# Reading a nanobody's interface with a Rho-GAP domain

The target is a Rho-GAP domain-containing protein from Rhabditida: MHASVLLKTFLRSLGEPVTTNALYPDLVALADVPKPGKTEAIKLIVQKLPRENYQLLKTVIKFLTKVADHSKINLMSANNLSVVFGPNLTWPTDQQVPVSQLNNLNHFCYKLIVDFEKIFEQ

The starting binder is a nanobody: EVQLVESGGGLVQAGGSLRLSCAASGSISRFLTMGWYRQAPGKQRVVVASITTIFPPRYSNSVKGRFTISRDNAKNTVYLQMNSLKPEDTAVYYCWLMQGVDDFYWGQGTQVTVSS

Co-folded model of the target and the binder:
Amino acid sequence: MHASVLLKTFLRSLGEPVTTNALYPDLVALADVPKPGKTEAIKLIVQKLPRENYQLLKTVIKFLTKVADHSKINLMSANNLSVVFGPNLTWPTDQQVPVSQLNNLNHFCYKLIVDFEKIFEQ
Amino acid sequence: EVQLVESGGGLVQAGGSLRLSCAASGSISRFLTMGWYRQAPGKQRVVVASITTIFPPRYSNSVKGRFTISRDNAKNTVYLQMNSLKPEDTAVYYCWLMQGVDDFYWGQGTQVTVSS
């Protein structure tokens, strides 16, 4: 799949992750949210983004949902996409990522893809 | 199942260089992230560098400009070129691979010791 050329160019132009360095503590705190409320917590977190970051994130994740819908052909499931795109969408540029947070951040990206309609509804 | 084998650690003087290698074998996905983390004595495990199938490498601020991660896709091998080493870089370095949520692996580690 080579539709990533536009995404790669665009994401490389950012000086921080799409979810911003400022939002990172909120992403870390998701580990403490019980599963029944996690999708709503994620919705509230992404709504804190500056308008441009929110629209960019929504556009990127929408594209990823379309890629995942064809996963039996392209072998790129939501699960795979989250570990490939997760670091480039969420990891802060101003601090080290503890190994203990890798799975939490990947789960955040995974939920954005699989719960897209709930998270980005308006 | 995935196996990771690291190599290249050792003792080096401050200002010197080392190159770490990590070969992955087994059931390897086309789309994955590989990287290195390190653990210094008494410290938590922190990501040093990562590389994905489709994005430029990422580095922690402490190693930017000094370390370079690269990948040989044909061999499923990732390298960490470490230049301008400092005593603060002394740690056990571990290779890691993620190919899905909850589907990730670590190597046994290789010691890097930087003397002043």
């Amino acid at each position: 799949m080579h539709a990533s050329v536009l995404l790669k160019t665009f994401l490389r132009s950012l000086g921080e992750p799409v979810t911003t360095n400022a939002l990172y503590p909120d992403l870390v705190a998701l580990a403490d949210v019980p599963k029944p409320g996690k999708t709503e917590a994620i919705k509230l977190i992404v709504q804190k983004l500056p308008r441009e970051n929110y629209q960019l994130l929504k556009t990127v994740i929408k594209f990823l949902t379309k890629v995942a819908d064809h996963s039996k052909i392209n072998l790129m499931s939501a699960n795979n996409l989250s570990v490939v795109f997760g670091p480039n969408l969420t990891w802060p540029t101003d601090q080290q990522v503890p190994v203990s947070q890798l799975n939490n951040l990947n789960h955040f990206c995974y939920k954005l893809i699989v719960d897209f309609e709930k998270i980005f509804e308006q | 199942e995935v196996q990771l084998v690291e190599s290249g650690g050792g003792l080096v003087q401050a200002g010197g260089s080392l190159r770490l290698s990590c070969a992955a074998s087994g059931s390897i996905s086309r789309f994955l992230t590989m990287g290195w983390y390190r653990q210094a004595p008494g410290k938590q495990r922190v990501v040093v560098a990562s590389i994905t199938t489709i994005f430029p490498p990422r580095y922690s601020n402490s190693v930017k400009g000094r370390f370079t991660i690269s990948r040989d896709n044909a061999k499923n091998t990732v390298y960490l070129q470490m230049n301008s080493l400092k005593p603060e870089d002394t740690a056990v370095y571990y290779c890691w691979l993620m190919q899905g949520v909850d589907d990730f692996y670590w190597g046994q580690g290789t010691q890097v010791t930087v003397s002043s």

The site spans helical stretches around target K8–R12, N79–N88 and V99–Y110, plus loops carrying M76 and W91–P98. The binder meets it with all three CDR loops and part of its framework. Numbering is sequential along each chain and follows no antibody scheme. All structures and outcomes here are computed, not measured.

## Round 1

Problem: Does F31→Y in CDR1 make the association less stable?

Solution: No, predicted stability is about the same, and the edit is dropped. Tyrosine keeps phenylalanine's contact with target M76 and also reaches L75 and N80, with no evident benefit.

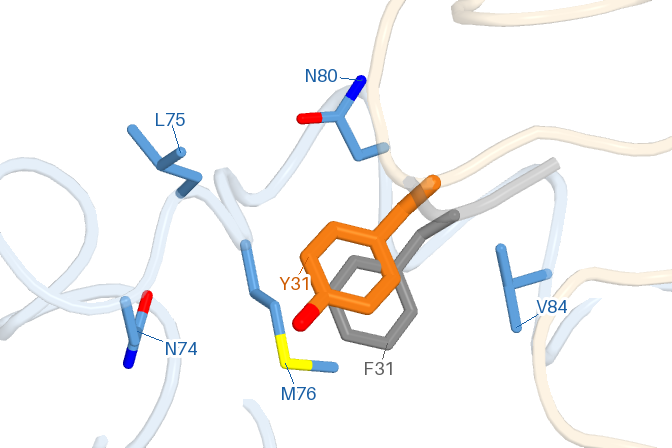
F31→Y near target L75, M76 and N80, with the old side chain gray, the new one orange and target residues blue. Throughout, dashed lines are the polar contacts of just the one model drawn; the description keeps to bonds found in a majority of the models.

## Round 2

Problem: Is I54→W/M98→A, in CDR2 and CDR3, favourable for binding?

Solution: Yes, it is predicted to be favourable, and this becomes the best design so far. Isoleucine touches target V84 and F85; the broader tryptophan adds M1, M76 and L81. Alanine gives up methionine's contact with target V83, while binder L32 settles against target M76, N80 and V83. Better hydrophobic coverage may help, but neither edit is tested alone.

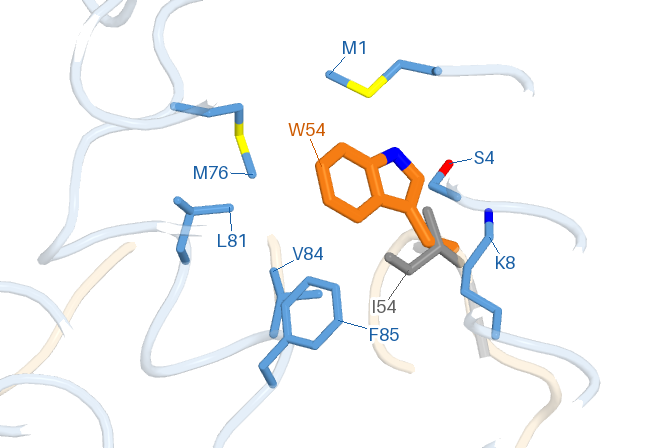
I54→W near target M1, M76, L81, V84 and F85.

## Round 3

Problem: Does W54→Q/Q99→M, in CDR2 and CDR3, strengthen binding?

Solution: No, predicted binding gets much weaker. Polar glutamine leaves tryptophan's hydrophobic patch and rests on target K8, while binder L32 loses its packing. Position 99 keeps its backbone hydrogen bond to target N80, so the visible losses lie elsewhere.

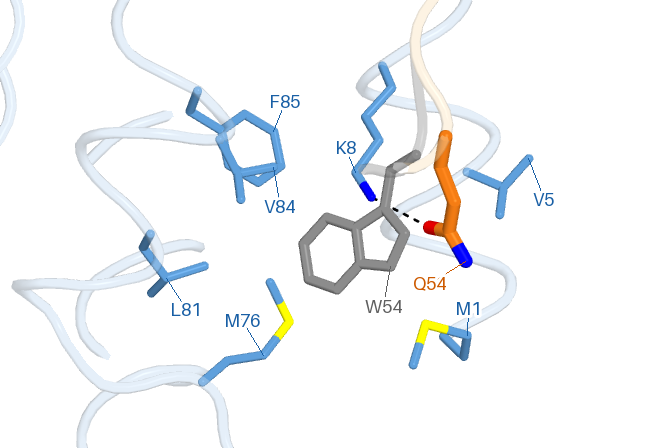
W54→Q near target K8, M76, V84 and F85.

## Round 4

Problem: How does L32→Y/R58→F, in CDR1 and CDR2, compare with the best design so far?

Solution: It falls far short in predicted affinity. Tyrosine loses leucine's hold on target M76, N80, V83 and V84. Phenylalanine removes a positive charge near target R12, but trades arginine's N88 hydrogen bond and W91 packing for contact with P92. Either loss could matter.

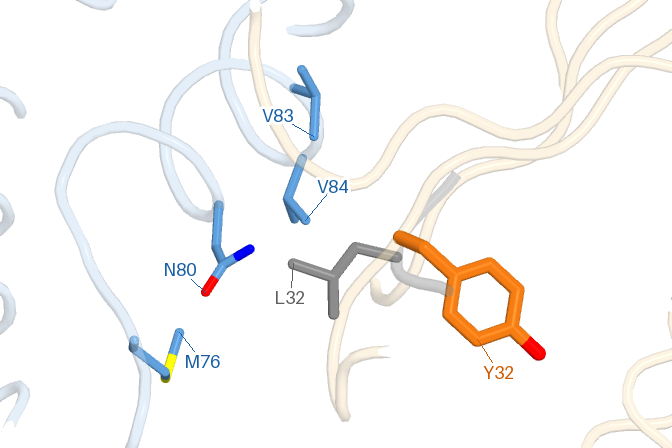
L32→Y near target M76, N80, V83 and V84.

## Round 5

Problem: Does T52→I/D102→Q, in CDR2 and CDR3, destabilise the association?

Solution: Yes, the modelled association becomes less stable. Isoleucine turns threonine's glancing contacts into packing on target V84 and P87. Glutamine, however, loses aspartate's hydrogen bonds to target N103 and H107, which may outweigh that gain.

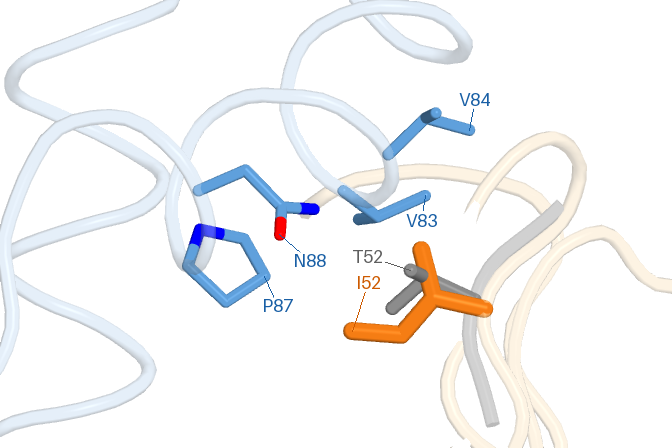
T52→I near target V84, P87 and N88.

## Round 6

Problem: Is R58→P/F104→Y, in CDR2 and CDR3, a favourable change?

Solution: No, it is predicted to be strongly unfavourable. Tyrosine hydrogen-bonds to target N106, which phenylalanine only brushes. But proline loses arginine's contacts with target N88 and W91, and binder V47 also leaves W91, suggesting a loosened interface.

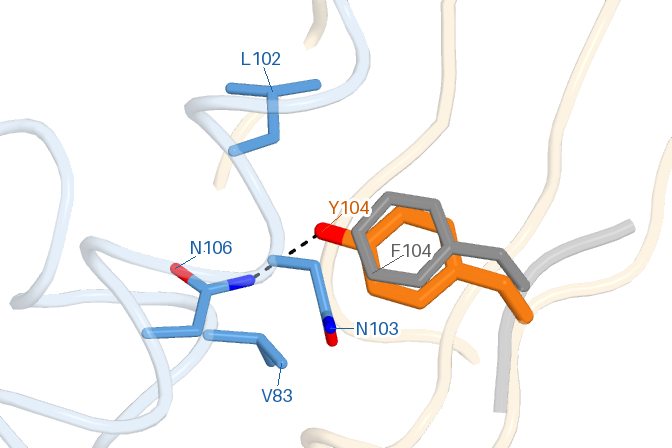
F104→Y near target L102, N103 and N106.

## Round 7

Problem: Does P56→T/G100→T, in CDR2 and CDR3, strengthen binding?

Solution: No, computed binding gets weaker. Position 56 grazes target R12 either way. T100 packs on target N79, but its neighbours V101 and D102 lose hydrogen bonds to target N79 and N103. The loop may need glycine's backbone freedom.

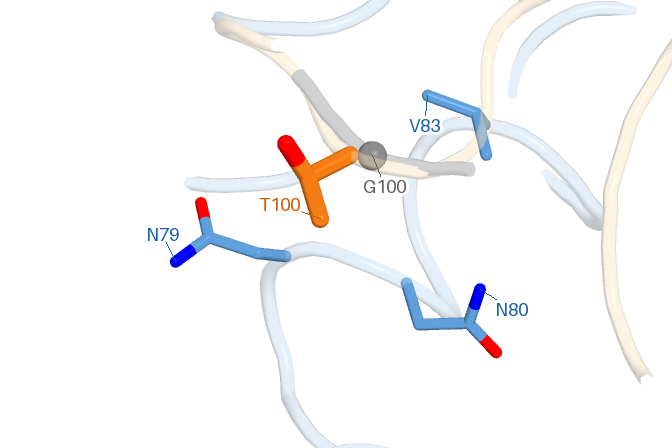
G100→T near target N79, N80 and V83.

## Round 8

Problem: How does T53→M/D102→Y, in CDR2 and CDR3, compare with the best design so far?

Solution: Its predicted affinity is far lower. Methionine, like threonine, scarcely reaches target V84. Tyrosine still lies against target H107 but lacks aspartate's hydrogen bonds to it and N103, so bulk seems a poor substitute. Binder L32 also loses packing.

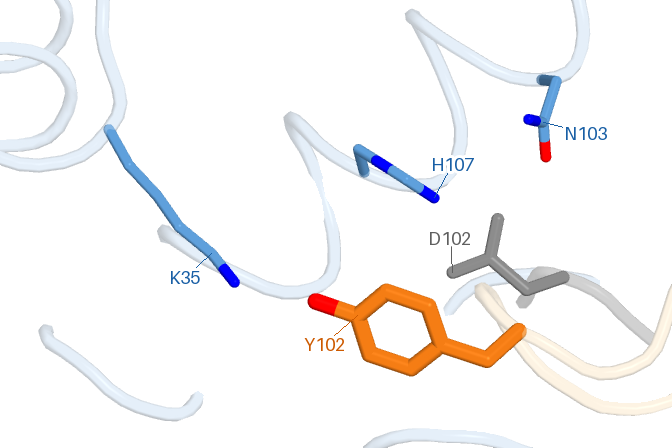
D102→Y near target N103 and H107.

## Round 9

Problem: Does F55→Y/R58→K in CDR2 make the association less stable?

Solution: Yes, it is predicted to be much less stable. Tyrosine gains a hydrogen bond to target N88 but leaves hydrophobic L11, V84 and F85. Lysine stays positive yet loses arginine's contacts with target N88 and W91, suggesting that charge alone cannot replace the flat guanidinium group.

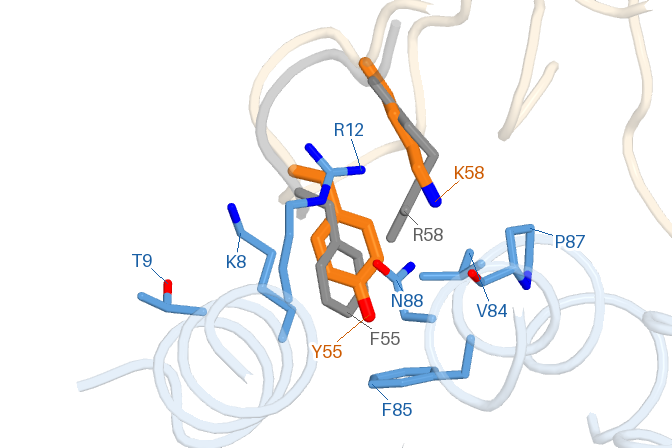
F55→Y/R58→K near target K8, R12, V84, F85 and N88.

## Round 10

Problem: Does L32→S/R58→W, in CDR1 and CDR2, favour binding?

Solution: No, the prediction is strongly unfavourable. Small, polar serine loses leucine's packing around target M76 and V84. Tryptophan reaches target R12 and V97 in place of N88 and W91. As with every arginine replacement so far, binder V47 also loses target W91.

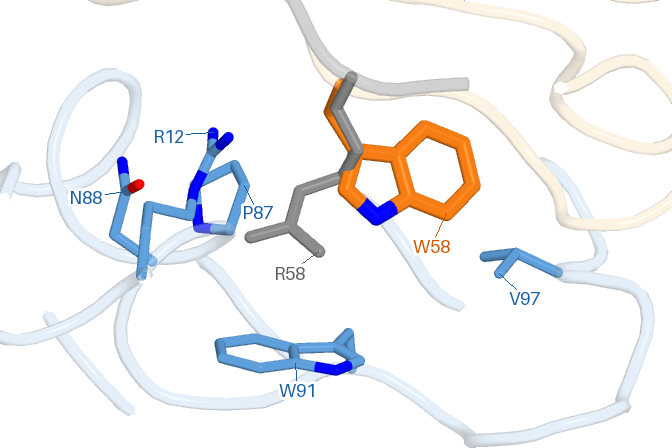
R58→W near target R12, N88, W91 and V97.

## Round 11

Problem: Does T33→N/V101→Q, in CDR1 and CDR3, strengthen binding?

Solution: Yes, predicted binding strengthens, and both edits are carried forward. Asparagine keeps threonine's packing on target V83 and adds a hydrogen bond to its backbone. Glutamine retains valine's contacts with target N79, N106 and H107 and extends to S82 and Y110. Amides plausibly suit these polar surroundings, though their contributions cannot be separated. Binder D102 loses its bonds to target N103, so those appear dispensable.

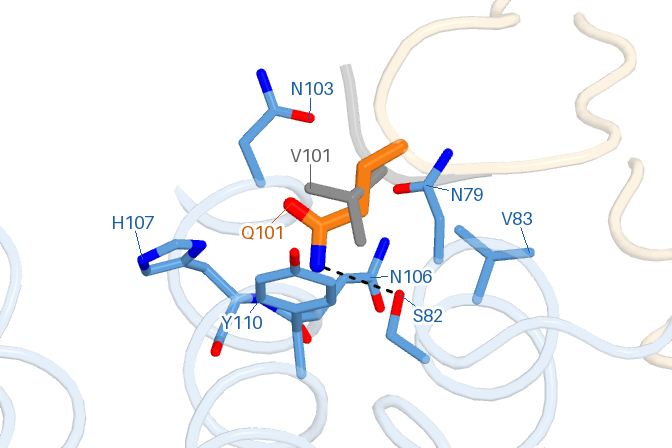
V101→Q near target N79, S82, N106, H107 and Y110.

## Round 12

Problem: How does L32→G/Q99→K, in CDR1 and CDR3, compare with the best design so far?

Solution: It matches closely in predicted affinity and is not kept. Glycine sheds leucine's packing on target M76, N80 and V84, while lysine preserves the backbone bond to N80. Binder T53 gains contact with target V84, perhaps compensating. Leucine is apparently not essential.

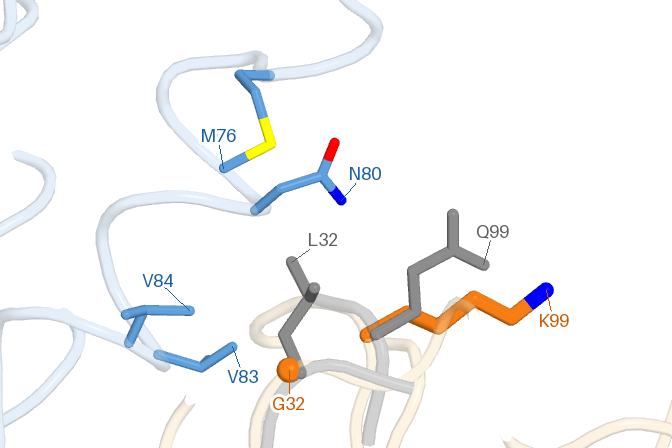
L32→G/Q99→K near target M76, N80, V83 and V84.

## Round 13

Problem: Does L32→A/Y59→R, in CDR1 and CDR2, destabilise the association?

Solution: Yes, modelled stability drops sharply. Alanine loses leucine's packing, and arginine loses tyrosine's faint contact with target Q95. Binder T52 also loses a hydrogen bond to target N88. Since glycine is tolerated in round 12, lost leucine packing alone is an unconvincing explanation.

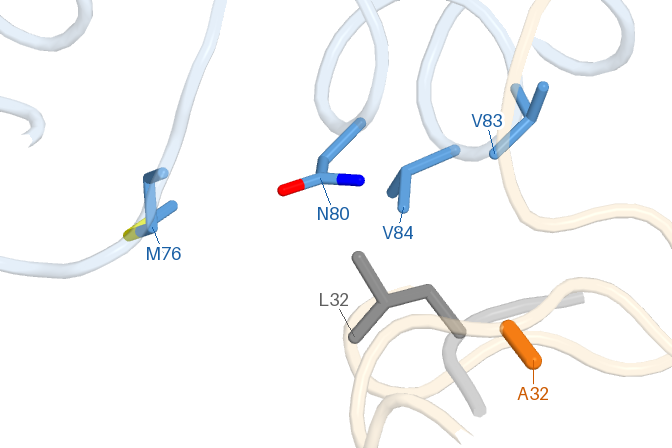
L32→A near target M76, N80 and V84.

## Round 14

Problem: Is T52→S/F55→I in CDR2 favourable for binding?

Solution: No, it is predicted to be very unfavourable. Serine keeps target V84 but loses threonine's P87 contact and N88 hydrogen bond. Isoleucine keeps target V84 and N88 but misses K8, L11 and F85. Both smaller side chains probably underfill the site.

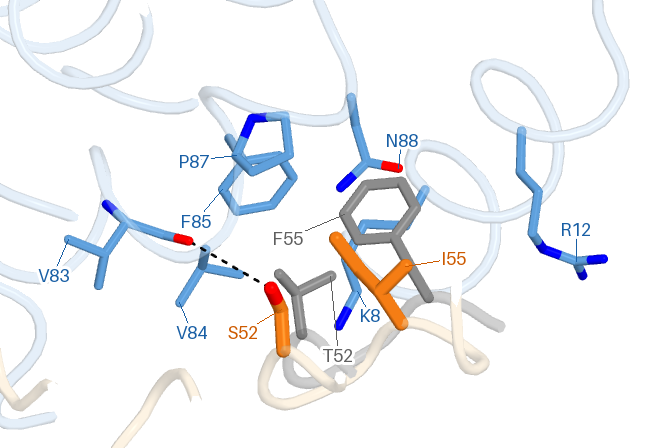
T52→S/F55→I near target K8, V84, F85, P87 and N88.

## Round 15

Problem: Does F55→L/P56→R in CDR2 strengthen binding?

Solution: No, computed binding gets much weaker. Leucine keeps target F85 and N88 but loses the ring's reach to K8, L11 and V84. Arginine gives up proline's packing on target R12 and brings positive charge to an already basic area, which may add to the cost.

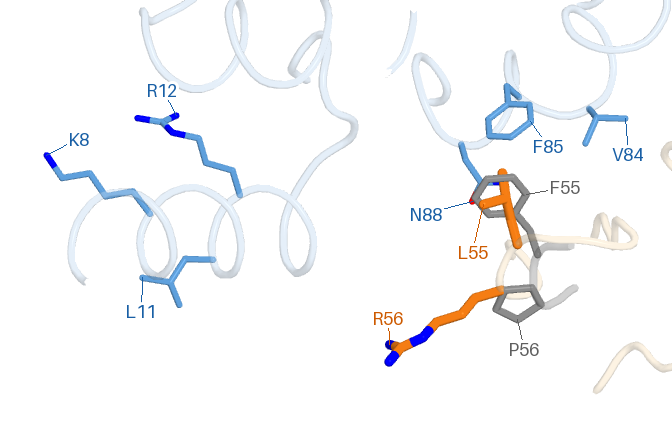
F55→L/P56→R near target K8, L11, R12, F85 and N88.

## Round 16

Problem: How does F55→Y alone, in CDR2, compare with the best design so far?

Solution: It falls short in predicted affinity. Tyrosine keeps target K8, V84 and N88 and gains R12, but loses L11 and F85, as in round 9. Its hydroxyl probably fits poorly against those nonpolar residues.

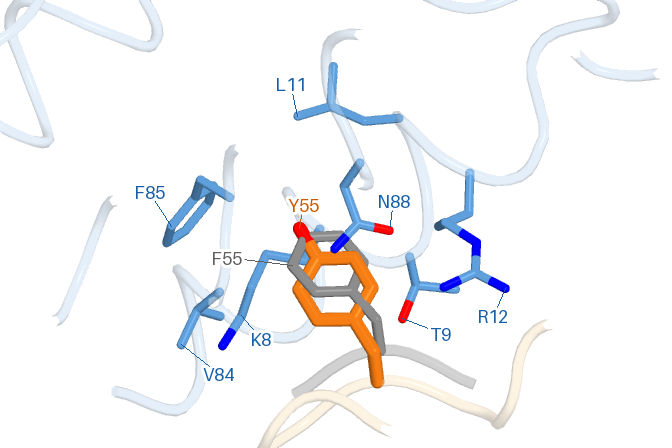
F55→Y near target K8, L11, R12 and F85.

## Round 17

Problem: Does W54→Y in CDR2 make the association less stable?

Solution: No, the predicted association becomes more stable, and the edit is kept. Tyrosine retains packing on target K8 but loses tryptophan's backbone bond to it and contacts with M1, M76, L81, V84 and F85. Binder S50 gains contact with target W91. These contacts do not explain the improvement, especially as Q54 also rests on target K8 in round 3.

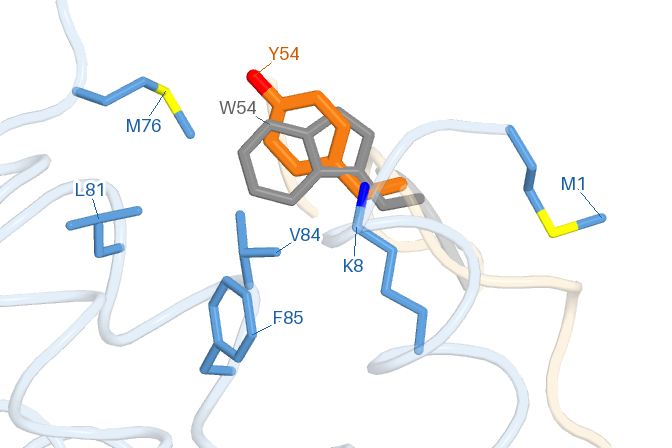
W54→Y near target K8, M76, V84 and F85.

## Round 18

Problem: Is Y54→L/P56→F in CDR2 a favourable change?

Solution: No, it is predicted to be highly unfavourable. Position 54 shifts from target K8 to V84, and position 56 from target R12 to V5 and K8. Binder L32 loses its packing as F31 moves in. Losing the ring at 54 or proline's rigidity may rearrange the loops.

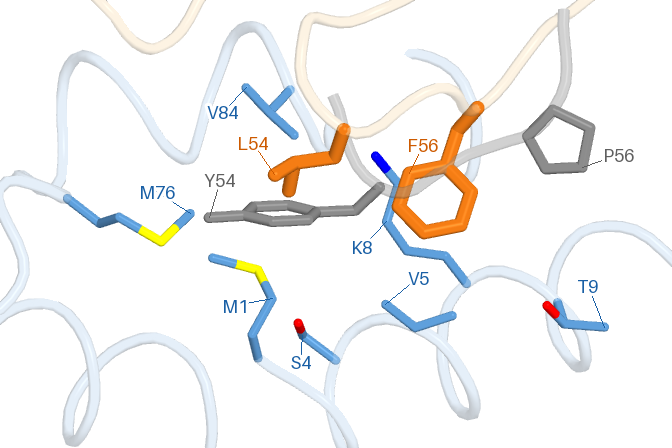
Y54→L/P56→F near target V5, K8 and V84.

## What this target wants

The best design overall comes from round 17, carries T33→N/I54→Y/M98→A/V101→Q, and is predicted to bind far better than the start: EVQLVESGGGLVQAGGSLRLSCAASGSISRFLNMGWYRQAPGKQRVVVASITTYFPPRYSNSVKGRFTISRDNAKNTVYLQMNSLKPEDTAVYYCWLAQGQDDFYWGQGTQVTVSS

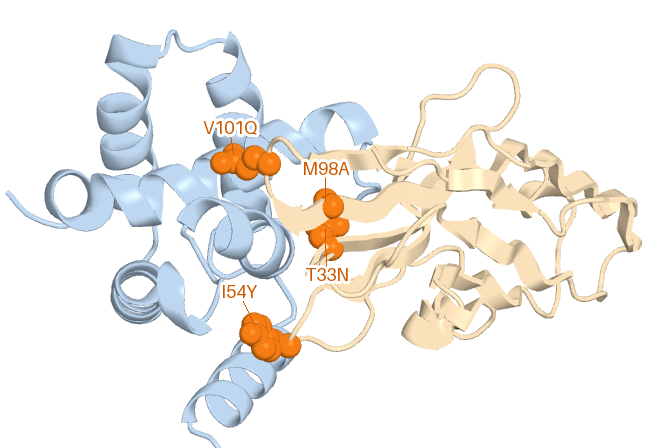
The final complex, with the target pale blue, the binder pale orange and side chains that differ from the start as orange spheres.

In CDR2, the predictions favour phenylalanine at 55, against target L11, V84 and F85, and an aromatic residue at 54, where tyrosine beats tryptophan. They also favour keeping T52 and R58 for hydrogen bonds to target N88, R58 for packing on W91, and P56 beside target R12, although these three binder positions are only changed in paired edits.

Elsewhere they favour the amide pair N33 and Q101, the first bonding to the backbone of target V83 and the second to target N79 and H107. Binder L32 covers target M76, N80 and V84, though glycine is tolerated alongside K99. The framework stretch from 44 to 47 lies along target Q96–V99, with backbone hydrogen bonds from R45 and V47, and no round edits it.

The predictions argue against a hydroxyl or an aliphatic side chain at 55 and, less certainly, against replacing R58, P56, G100 or D102. Extra contacts alone are no sure guide: Y31 adds them without predicted benefit, while Y54 sheds them and improves predicted binding.